# Designing a helical minibinder for CusR

A site that mixes oily and charged side chains asks two things of a binder: cover the hydrophobic surface, and supply partners for the polar groups that lose water on contact. The target here, the transcriptional regulatory protein CusR from Botrimarina (possibly a single domain of it), has such a site, with aromatic rings and a methionine among acidic, basic and neutral polar residues. All structures and binding effects below come from computation, and none is an experimental finding.

Target sequence: MTLIAPTADAPAKLYGGEAPAKSSRPKRRRRPPSRGRLLWVDDDANVTAAMTRRFRRKGYEVVPASDGMQGYWLAVTRKPDLIITDLRMPRWEGRDLLECLLHNSATMGVPLIVVSGYITPEERRRLERMGVAAAFDKPVEWRTLLTTVRDLLHNNPAGLHNNPA

Starting binder, 75 residues: SELEELKELLEQAYSLIDFFLKNEGLSDEDKKEAKEEFDKFIKEFNEKYENGTIDVEEEYKKLKKLVKKFSLATK

Predicted structure:
């Protein structure tokens, strides 16, 4: 076992490779143009795998995350165009994730969709006041979710969605 | 495994401090504090790992607090 004690200047070479390079931008033409990068945060790997396949068939790039900490990390490092998240996840609840994303200038302009188990009317009002762009109970109807994603990605990112949900 | 979880936690810590130090929405004072607190987290993480006293859930909670603090300090 080889966890290496890092120093303040120790790069990710601790993991047997080059640091995840901040300057390792993909070259031109690293991937075909996509309709947008979606971050999907859900602790259910079957849900994320199924939704990843469906959205990719529609031309989206999908980045999956399995908990709120990973979700936040990928939101700030992968810079998605839209985030879809569950509220109930182990370790870092979706409410903490929402608060961090909505307070952070690097992520606060990114549309957020909540897809979760039963969302009470009170929770729905709270989500709307926080600025969540749409909220759906699980299971979400695929065509409805796809239409919402398309609409949010075509609208001005600085503008509020005029009819969330 | 617990080892894989610990490795991922360290990767997240390094990635997130790098993000915060480059984030123009965080003041120079807050960047200095973030560097100090993340360096302390990493030092204590490694000490507990070497001593055999590390608890992955406790370390996750500590990292979560740091990330939330500096995420909310970002403008």
């Amino acid at each position: 076992m080889t966890l290496i004690a890092p120093t303040a200047d120790a790069p990710a070479k601790l993991y047997g490779g080059e640091a995840p390079a901040k300057s390792s931008r993909p070259k031109r033409r690293r991937r075909p143009p996509s309709r947008g990068r979606l971050l999907w945060v859900d602790d259910d790997a079957n849900v994320t795998a199924a939704m990843t396949r469906r959205f990719r068939r529609k031309g989206y790039e999908v980045v999956p995350a399995s908990d709120g900490m990973q979700g936040y990390w990928l939101a700030v490092t992968r810079k998605p165009d839209l985030i879809i998240t569950d509220l109930r996840m182990p370790r870092w609840e979706g409410r903490d994730l929402l608060e961090c994303l909505l307070h952070n200038s690097a992520t606060m302009g990114v549309p957020l969709i909540v897809v979760s188990g039963y969302i009470t009317p009170e929770e729905r009002r709270r989500l709307e006041r926080m600025g969540v762009a749409a909220a759906f109970d699980k299971p979400v109807e695929w065509r409805t979710l796809l239409t919402t994603v398309r609409d949010l990605l075509h609208n001005n990112p600085a503008g509020l969605h005029n009819n969330p949900a | 495994s617990e080892l894989e979880e610990l490795k991922e936690l360290l990767e997240q810590a390094y990635s997130l401090i790098d993000f915060f130090l480059k984030n123009e929405g965080l003041s120079d004072e807050d960047k200095k504090e973030a560097k100090e607190e993340f360096d302390k987290f990493i030092k204590e993480f490694n000490e507990k790992y070497e001593n055999g006293t590390i608890d992955v859930e406790e370390e996750y909670k500590k990292l979560k607090k740091l990330v939330k603090k500096f995420s909310l300090a970002t403008k």

In the starting model, binder helix 1 runs past target Y15, W73 and V76. Helix 3 crosses target M69, Y72 and the charged R91, D96 and E99, and the binder's tail reaches target N104 and S105. Each variant is built on and compared with the parent sequence, the best design so far. Mutations always refer to the binder.

## The aromatic patch and its charged border

The E11→L + F19→H variant is predicted to bind the target less well. In the parent, helix 1 residue E11 rests against target Y15 and W73, with a backbone hydrogen bond to Y15, while F19 covers target V76 and A106. One mutation removes a charge and the other makes a ring more polar, but the variant has no reliable placement to show which matters.

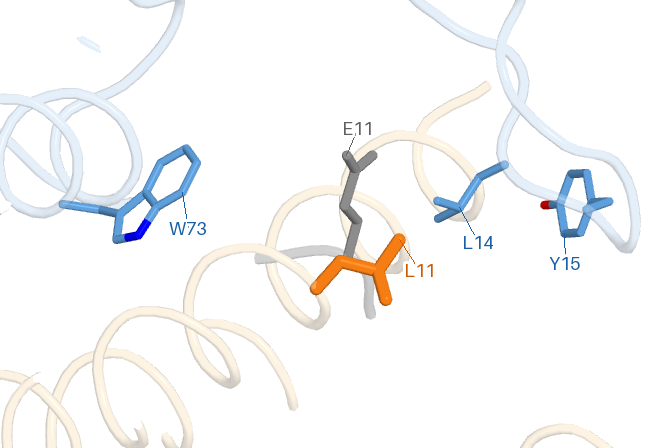
E11→L near target L14, Y15 and W73, with the old side chain in gray, the new one in orange and target residues in blue. In every panel, a dashed line is a polar contact in that particular model; the text goes by what most predictions agree on, which may be fewer bonds.

The predicted interaction between the target and the K68→Y + S71→L variant suffers badly. On helix 3, K68 forms salt bridges with target D96 and E99, and S71 hydrogen-bonds to target Y72. Tyrosine has no positive charge and leucine no hydroxyl, so either loss could explain why the model finds no convincing complex.

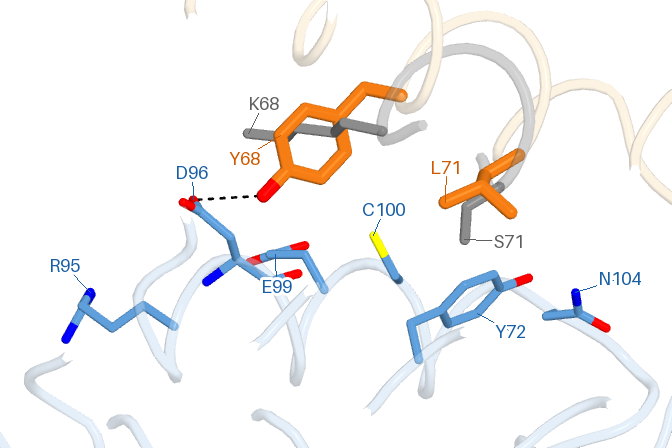
K68→Y + S71→L among target Y72, R95, D96, E99, C100 and N104.

Relative to the parent sequence, E11→K + K22→N is predicted to bind much worse. The pair reverses the charge beside target Y15 and W73 and shortens binder K22, which touches the target's own K22. With the binding geometry uncertain, neither change can be singled out.

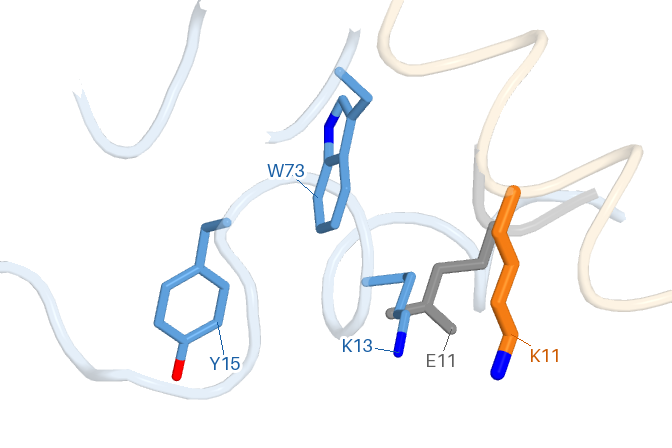
E11→K beside target K13, Y15 and W73.

F19→Y + I42→V appears detrimental to predicted binding. Y19 keeps the contact with target V76 and adds a hydrogen bond to target N104, but leaves target A106. Position 42, on helix 2, has no lasting target contact in either form. An added hydrogen bond does not guarantee a gain, perhaps because both partners must first give up water.

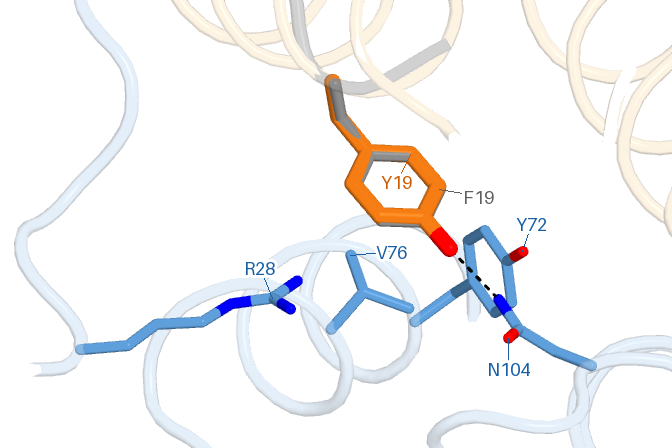
F19→Y with target R28, Y72, V76 and N104, the old binder overlaid on the new pose.

The E5→D + F20→L variant is expected to bind the target far more weakly. Both sites are on helix 1, where E5 pairs with target R91 and F20 grazes target Y72. Aspartate has less reach and leucine lacks the ring. Either could matter, but no dependable pose emerges.

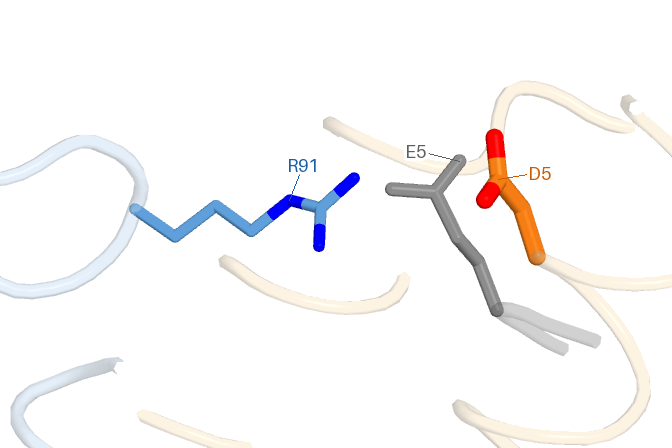
E5→D next to target R91.

The modelled interaction between the target and the E11→Q + L63→K variant deteriorates sharply. Glutamine keeps roughly the shape of E11, while lysine puts a charge where L63 of helix 3 meets target M69. Burying that charge is a plausible cost, though the complex is too uncertain to confirm it.

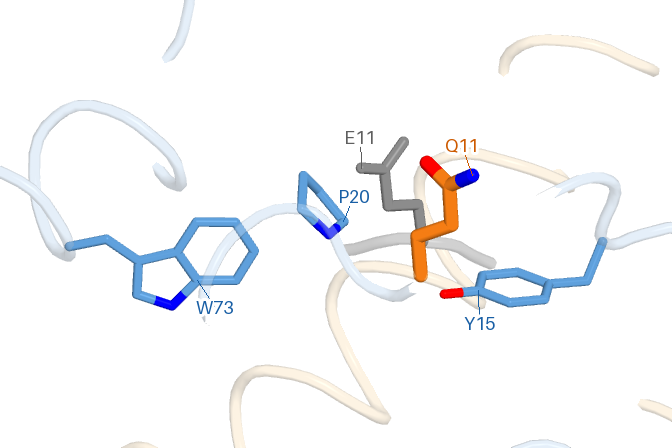
E11→Q near target Y15, P20 and W73.

Compared with the parent, E5→F + V67→N is expected to bind much worse. Phenylalanine cannot form the salt bridge to target R91, and asparagine brings a polar amide to helix 3 where V67 nestles among target M69, Y72 and W92. Both look like chemical mismatches, and the binder finds no settled position.

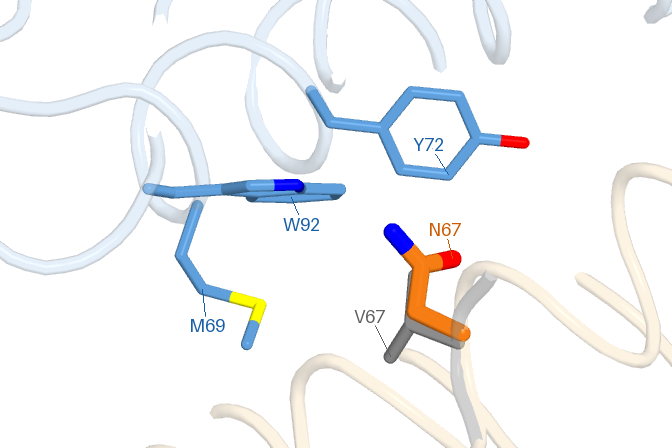
V67→N with target M69, Y72 and W92, the variant overlaid on the parent's pose.

## The tail and the helix faces

E11→L + T74→S appears highly detrimental to binding in the model. Leucine replaces the acid beside target W73, and serine removes a methyl from the tail residue touching target N104. No reliable complex results. Every variant so far that alters E11 loses ground, though always with a second mutation present.

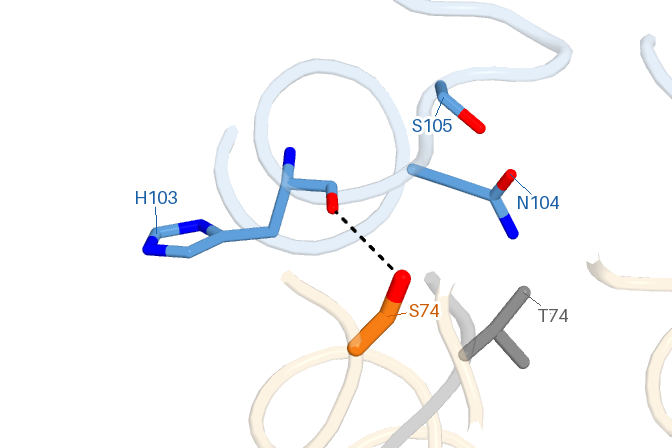
T74→S beside target H103, N104 and S105.

The I17→K variant is predicted to bind the target much better, and it becomes the parent sequence. Neither side chain at this helix 1 position holds a steady target contact. Elsewhere, binder F20 settles against target Y72 and binder Y60 gains contact and a hydrogen bond with target D67, while binder V67 leaves target M69. The single mutation earns the credit, but local contacts do not explain it. Lysine may suit an exposed position or subtly change how the helices sit.

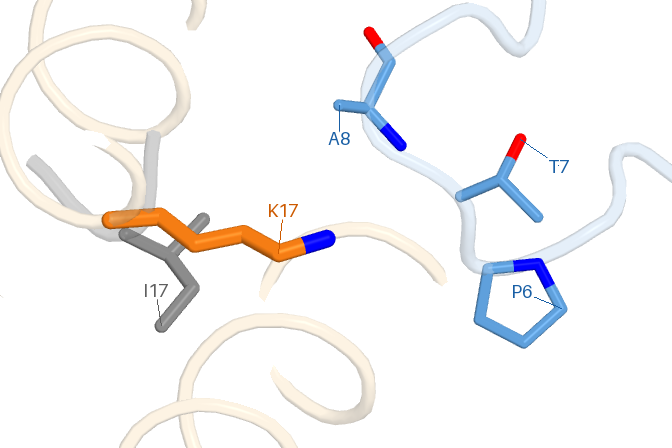
I17→K with target P6, T7 and A8.

The computed interaction between the target and the E5→K + Y60→L variant suffers heavily. K5 puts a positive charge near target R91, replacing an attraction with a likely repulsion. On helix 3, L60 still touches target M69 and R91 but lacks the hydroxyl for Y60's hydrogen bonds to target D67 and the M69 backbone. Binder S71 and K75 also lose bonds to the target.

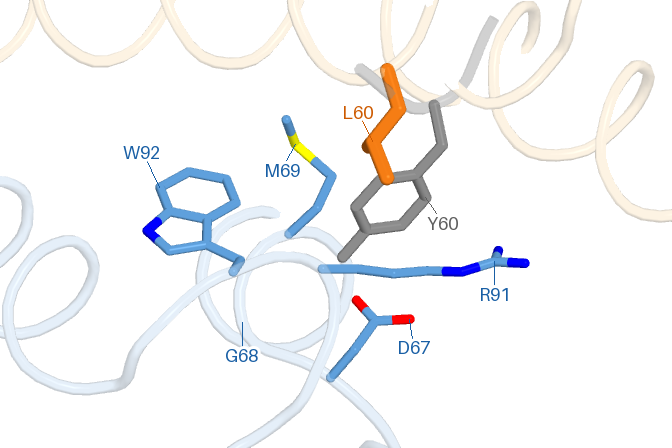
Y60→L among target D67, G68, M69, R91 and W92.

Relative to the parent sequence, L63→Y + T74→S is predicted to bind worse. Y63 still meets target M69, while S74 only skims the target's H103–S105 stretch. Binder K64 gains a salt bridge to target D96, but binder F20 leaves target Y72 and binder Y60 leaves target D67. The larger ring may disturb the fit, or the smaller tail residue may loosen it.

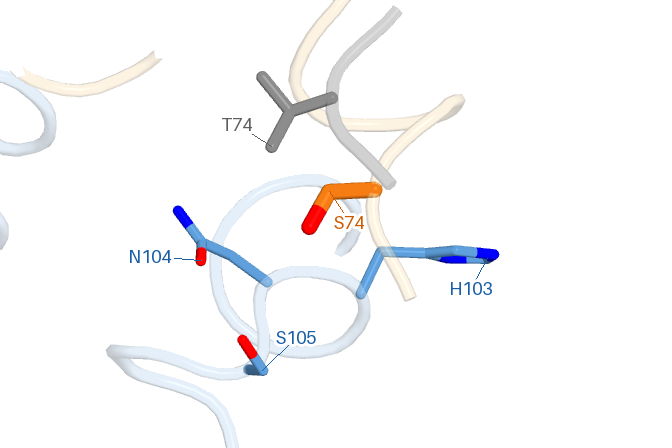
T74→S with target H103, N104 and S105.

Q12→T + K68→E appears very damaging to predicted binding. Q12 of helix 1 lies against target W73, and threonine is shorter and less suited to a helix. E68 substitutes an acid for the lysine paired with target D96. Repulsion is a reasonable suspect, although the model cannot place this variant with confidence.

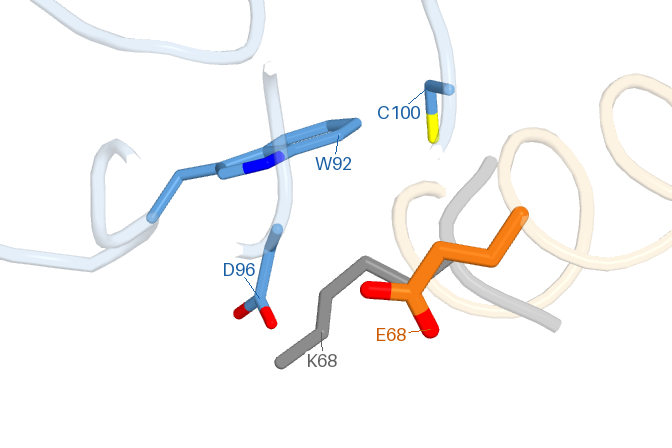
K68→E near target W92, D96 and C100.

The T74→Q + K75→N variant is expected to bind the target better, and both mutations are carried forward. Where T74 simply touches target N104, Q74 also hydrogen-bonds to it and to the side chain and backbone of target S105. N75 gives up the backbone bond from K75 to that serine. Binder K64 gains a salt bridge to target D96, while binder S71 loses its bond to the target C100 backbone. Glutamine's longer reach plausibly suits this polar loop, but its effect is not isolated.

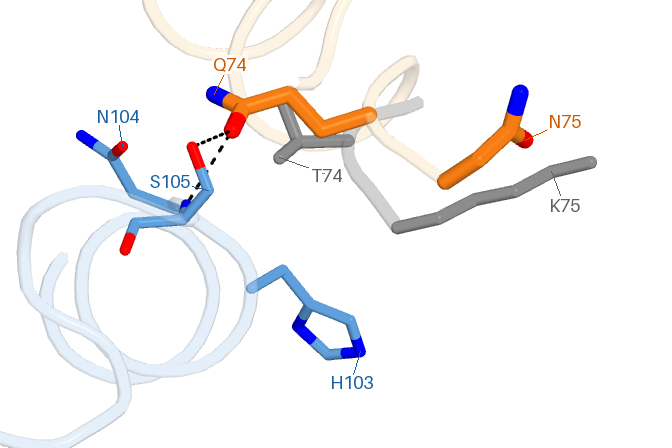
T74→Q + K75→N beside target H103, N104 and S105.

## Around target M69 and W73

The predicted interaction between the target and the Y60→Q variant is greatly weakened. In the parent, Y60 lies among target D67, M69, R91 and W92, hydrogen-bonding to D67, W92 and the M69 backbone. Q60 keeps none of this. The binder shifts, and its E5 and K64 lose their links to target R91. This single mutation, together with the earlier leucine variant, suggests that the position needs both a broad ring and a polar tip.

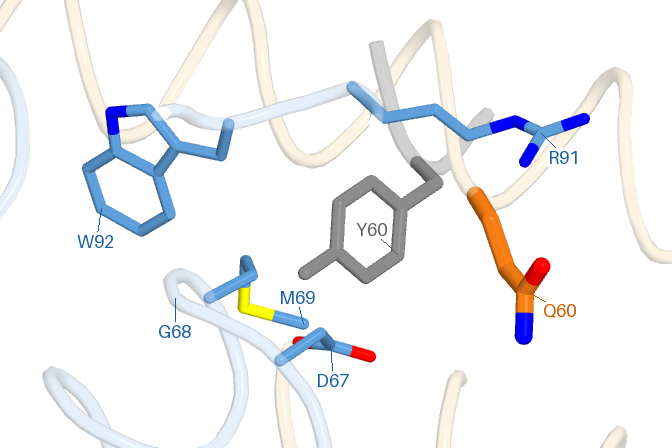
Y60→Q among target D67, G68, M69, R91 and W92.

Against the parent, E11→L + F20→I is predicted to bind much worse. L11 still touches target W73, but I20 loses the contact F20 makes with target Y72. The binder moves, separating its S15 from target W73 and its Y60 from target W92. Hydrophobicity alone may not replace the reach of the F20 ring, though L11 could also be responsible.

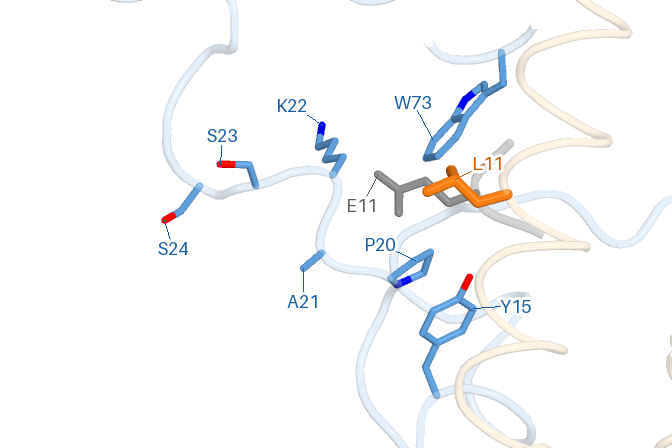
E11→L with target Y15, P20, A21, K22, S23, S24 and W73.

S15→R + L63→F appears strongly detrimental to modelled binding. The small S15 on helix 1 touches and hydrogen-bonds to target W73, and L63 sits against target M69. Both replacements are bulkier, so crowding is possible, but there is no trustworthy pose in which to check.

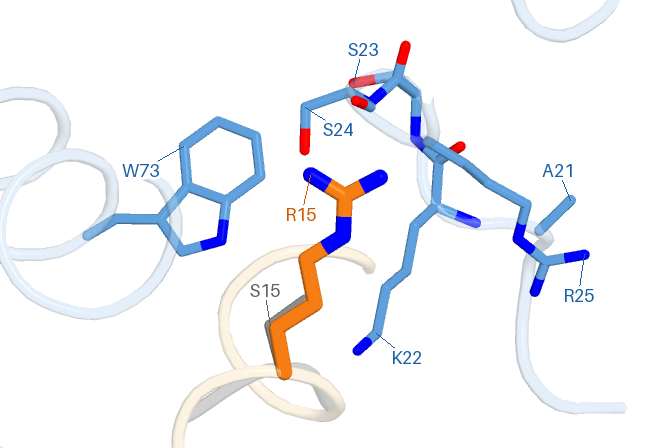
S15→R with target A21, K22, S23, S24, R25 and W73, the variant overlaid on the parent's pose.

The K7→H + L63→A variant is predicted to bind the target less tightly. K7 on helix 1 only brushes target L14 and Y15, and H7 makes no persistent contact. A63 still touches target M69, as binder Q12 and V67 now do, but binder Y60 loses its hydrogen bonds to target D67 and the M69 backbone. Shrinking position 63 may let the helix settle at Y60's expense.

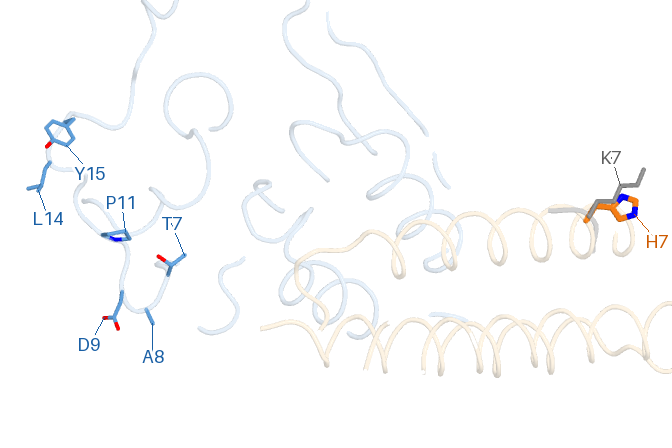
K7→H with target T7, A8, D9, P11, L14 and Y15.

The computed interaction between the target and the F19→A + V67→I variant benefits, and this becomes the parent sequence. I67 keeps target Y72 and extends to target M69. A19 gives up F19's contacts with target N104 and A106 and hardly reaches target V76. Binder L16 now meets V76, and binder N23 hydrogen-bonds to N104 as Q74 loses that bond. Isoleucine may fill space better, and alanine may make room for its neighbours, but the contributions cannot be separated.

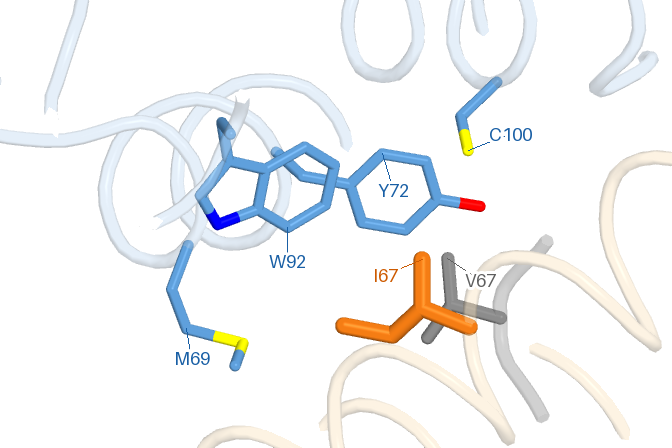
V67→I among target M69, Y72, W92 and C100.

Relative to the parent sequence, L63→M is expected to bind worse. Methionine retains the contact with target M69, but neighbouring binder K64 loses its contact and salt bridge with target D96. Since this mutation stands alone, the predicted preference for leucine is direct. Its compact, branched shape may seat helix 3 better than a flexible chain does.

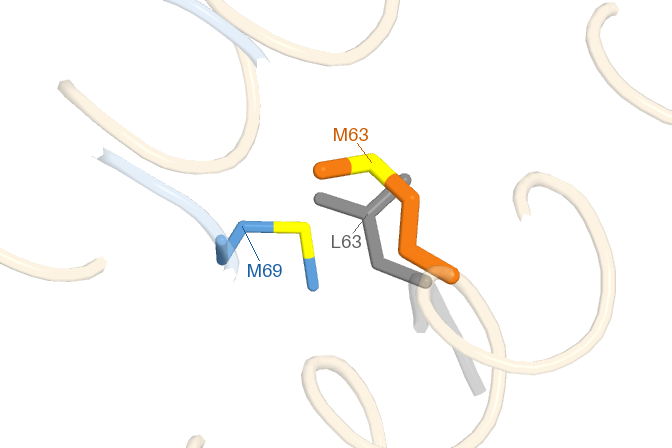
L63→M against target M69.

## The complex as a whole

The best design carries I17→K + F19→A + V67→I + T74→Q + K75→N. It is predicted to bind far better than the starting binder, and its modelled interface is well defined.

Final sequence: SELEELKELLEQAYSLKDAFLKNEGLSDEDKKEAKEEFDKFIKEFNEKYENGTIDVEEEYKKLKKLIKKFSLAQN

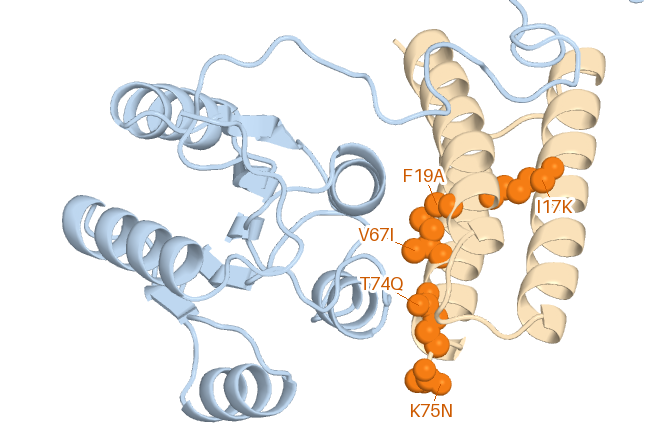
The final complex, with the target in pale blue, the binder in pale orange and side chains that differ from the start as orange spheres.

## What this target wants

The predictions favor a closely fitted hydrophobic centre on helix 3. Tyrosine at binder position 60 supplies both a ring and hydrogen bonds around target D67, M69 and W92, and leucine at 63 covers target M69. These preferences rest on single mutations, as does lysine over isoleucine at 17, away from direct contact.

The other preferences are inferred from paired mutations and modelled contacts. They favor isoleucine at binder position 67 against target M69 and Y72, with L16 and F20 also meeting that tyrosine, and small residues at 15 and 19. Binder E11 and Q12 lie along target W73, while binder S15 and S71 offer hydroxyls to target W73 and Y72, respectively.

At the border, the models favor acids at binder positions 5 and 57 facing target R91, lysines at 64 and 68 facing target D96, and amides at 23 and 74 reaching target N104 and S105. They argue against facing like charges, putting polar groups at 63 or 67, removing the rings at 20 or 60, and adding bulk at 15 or 63.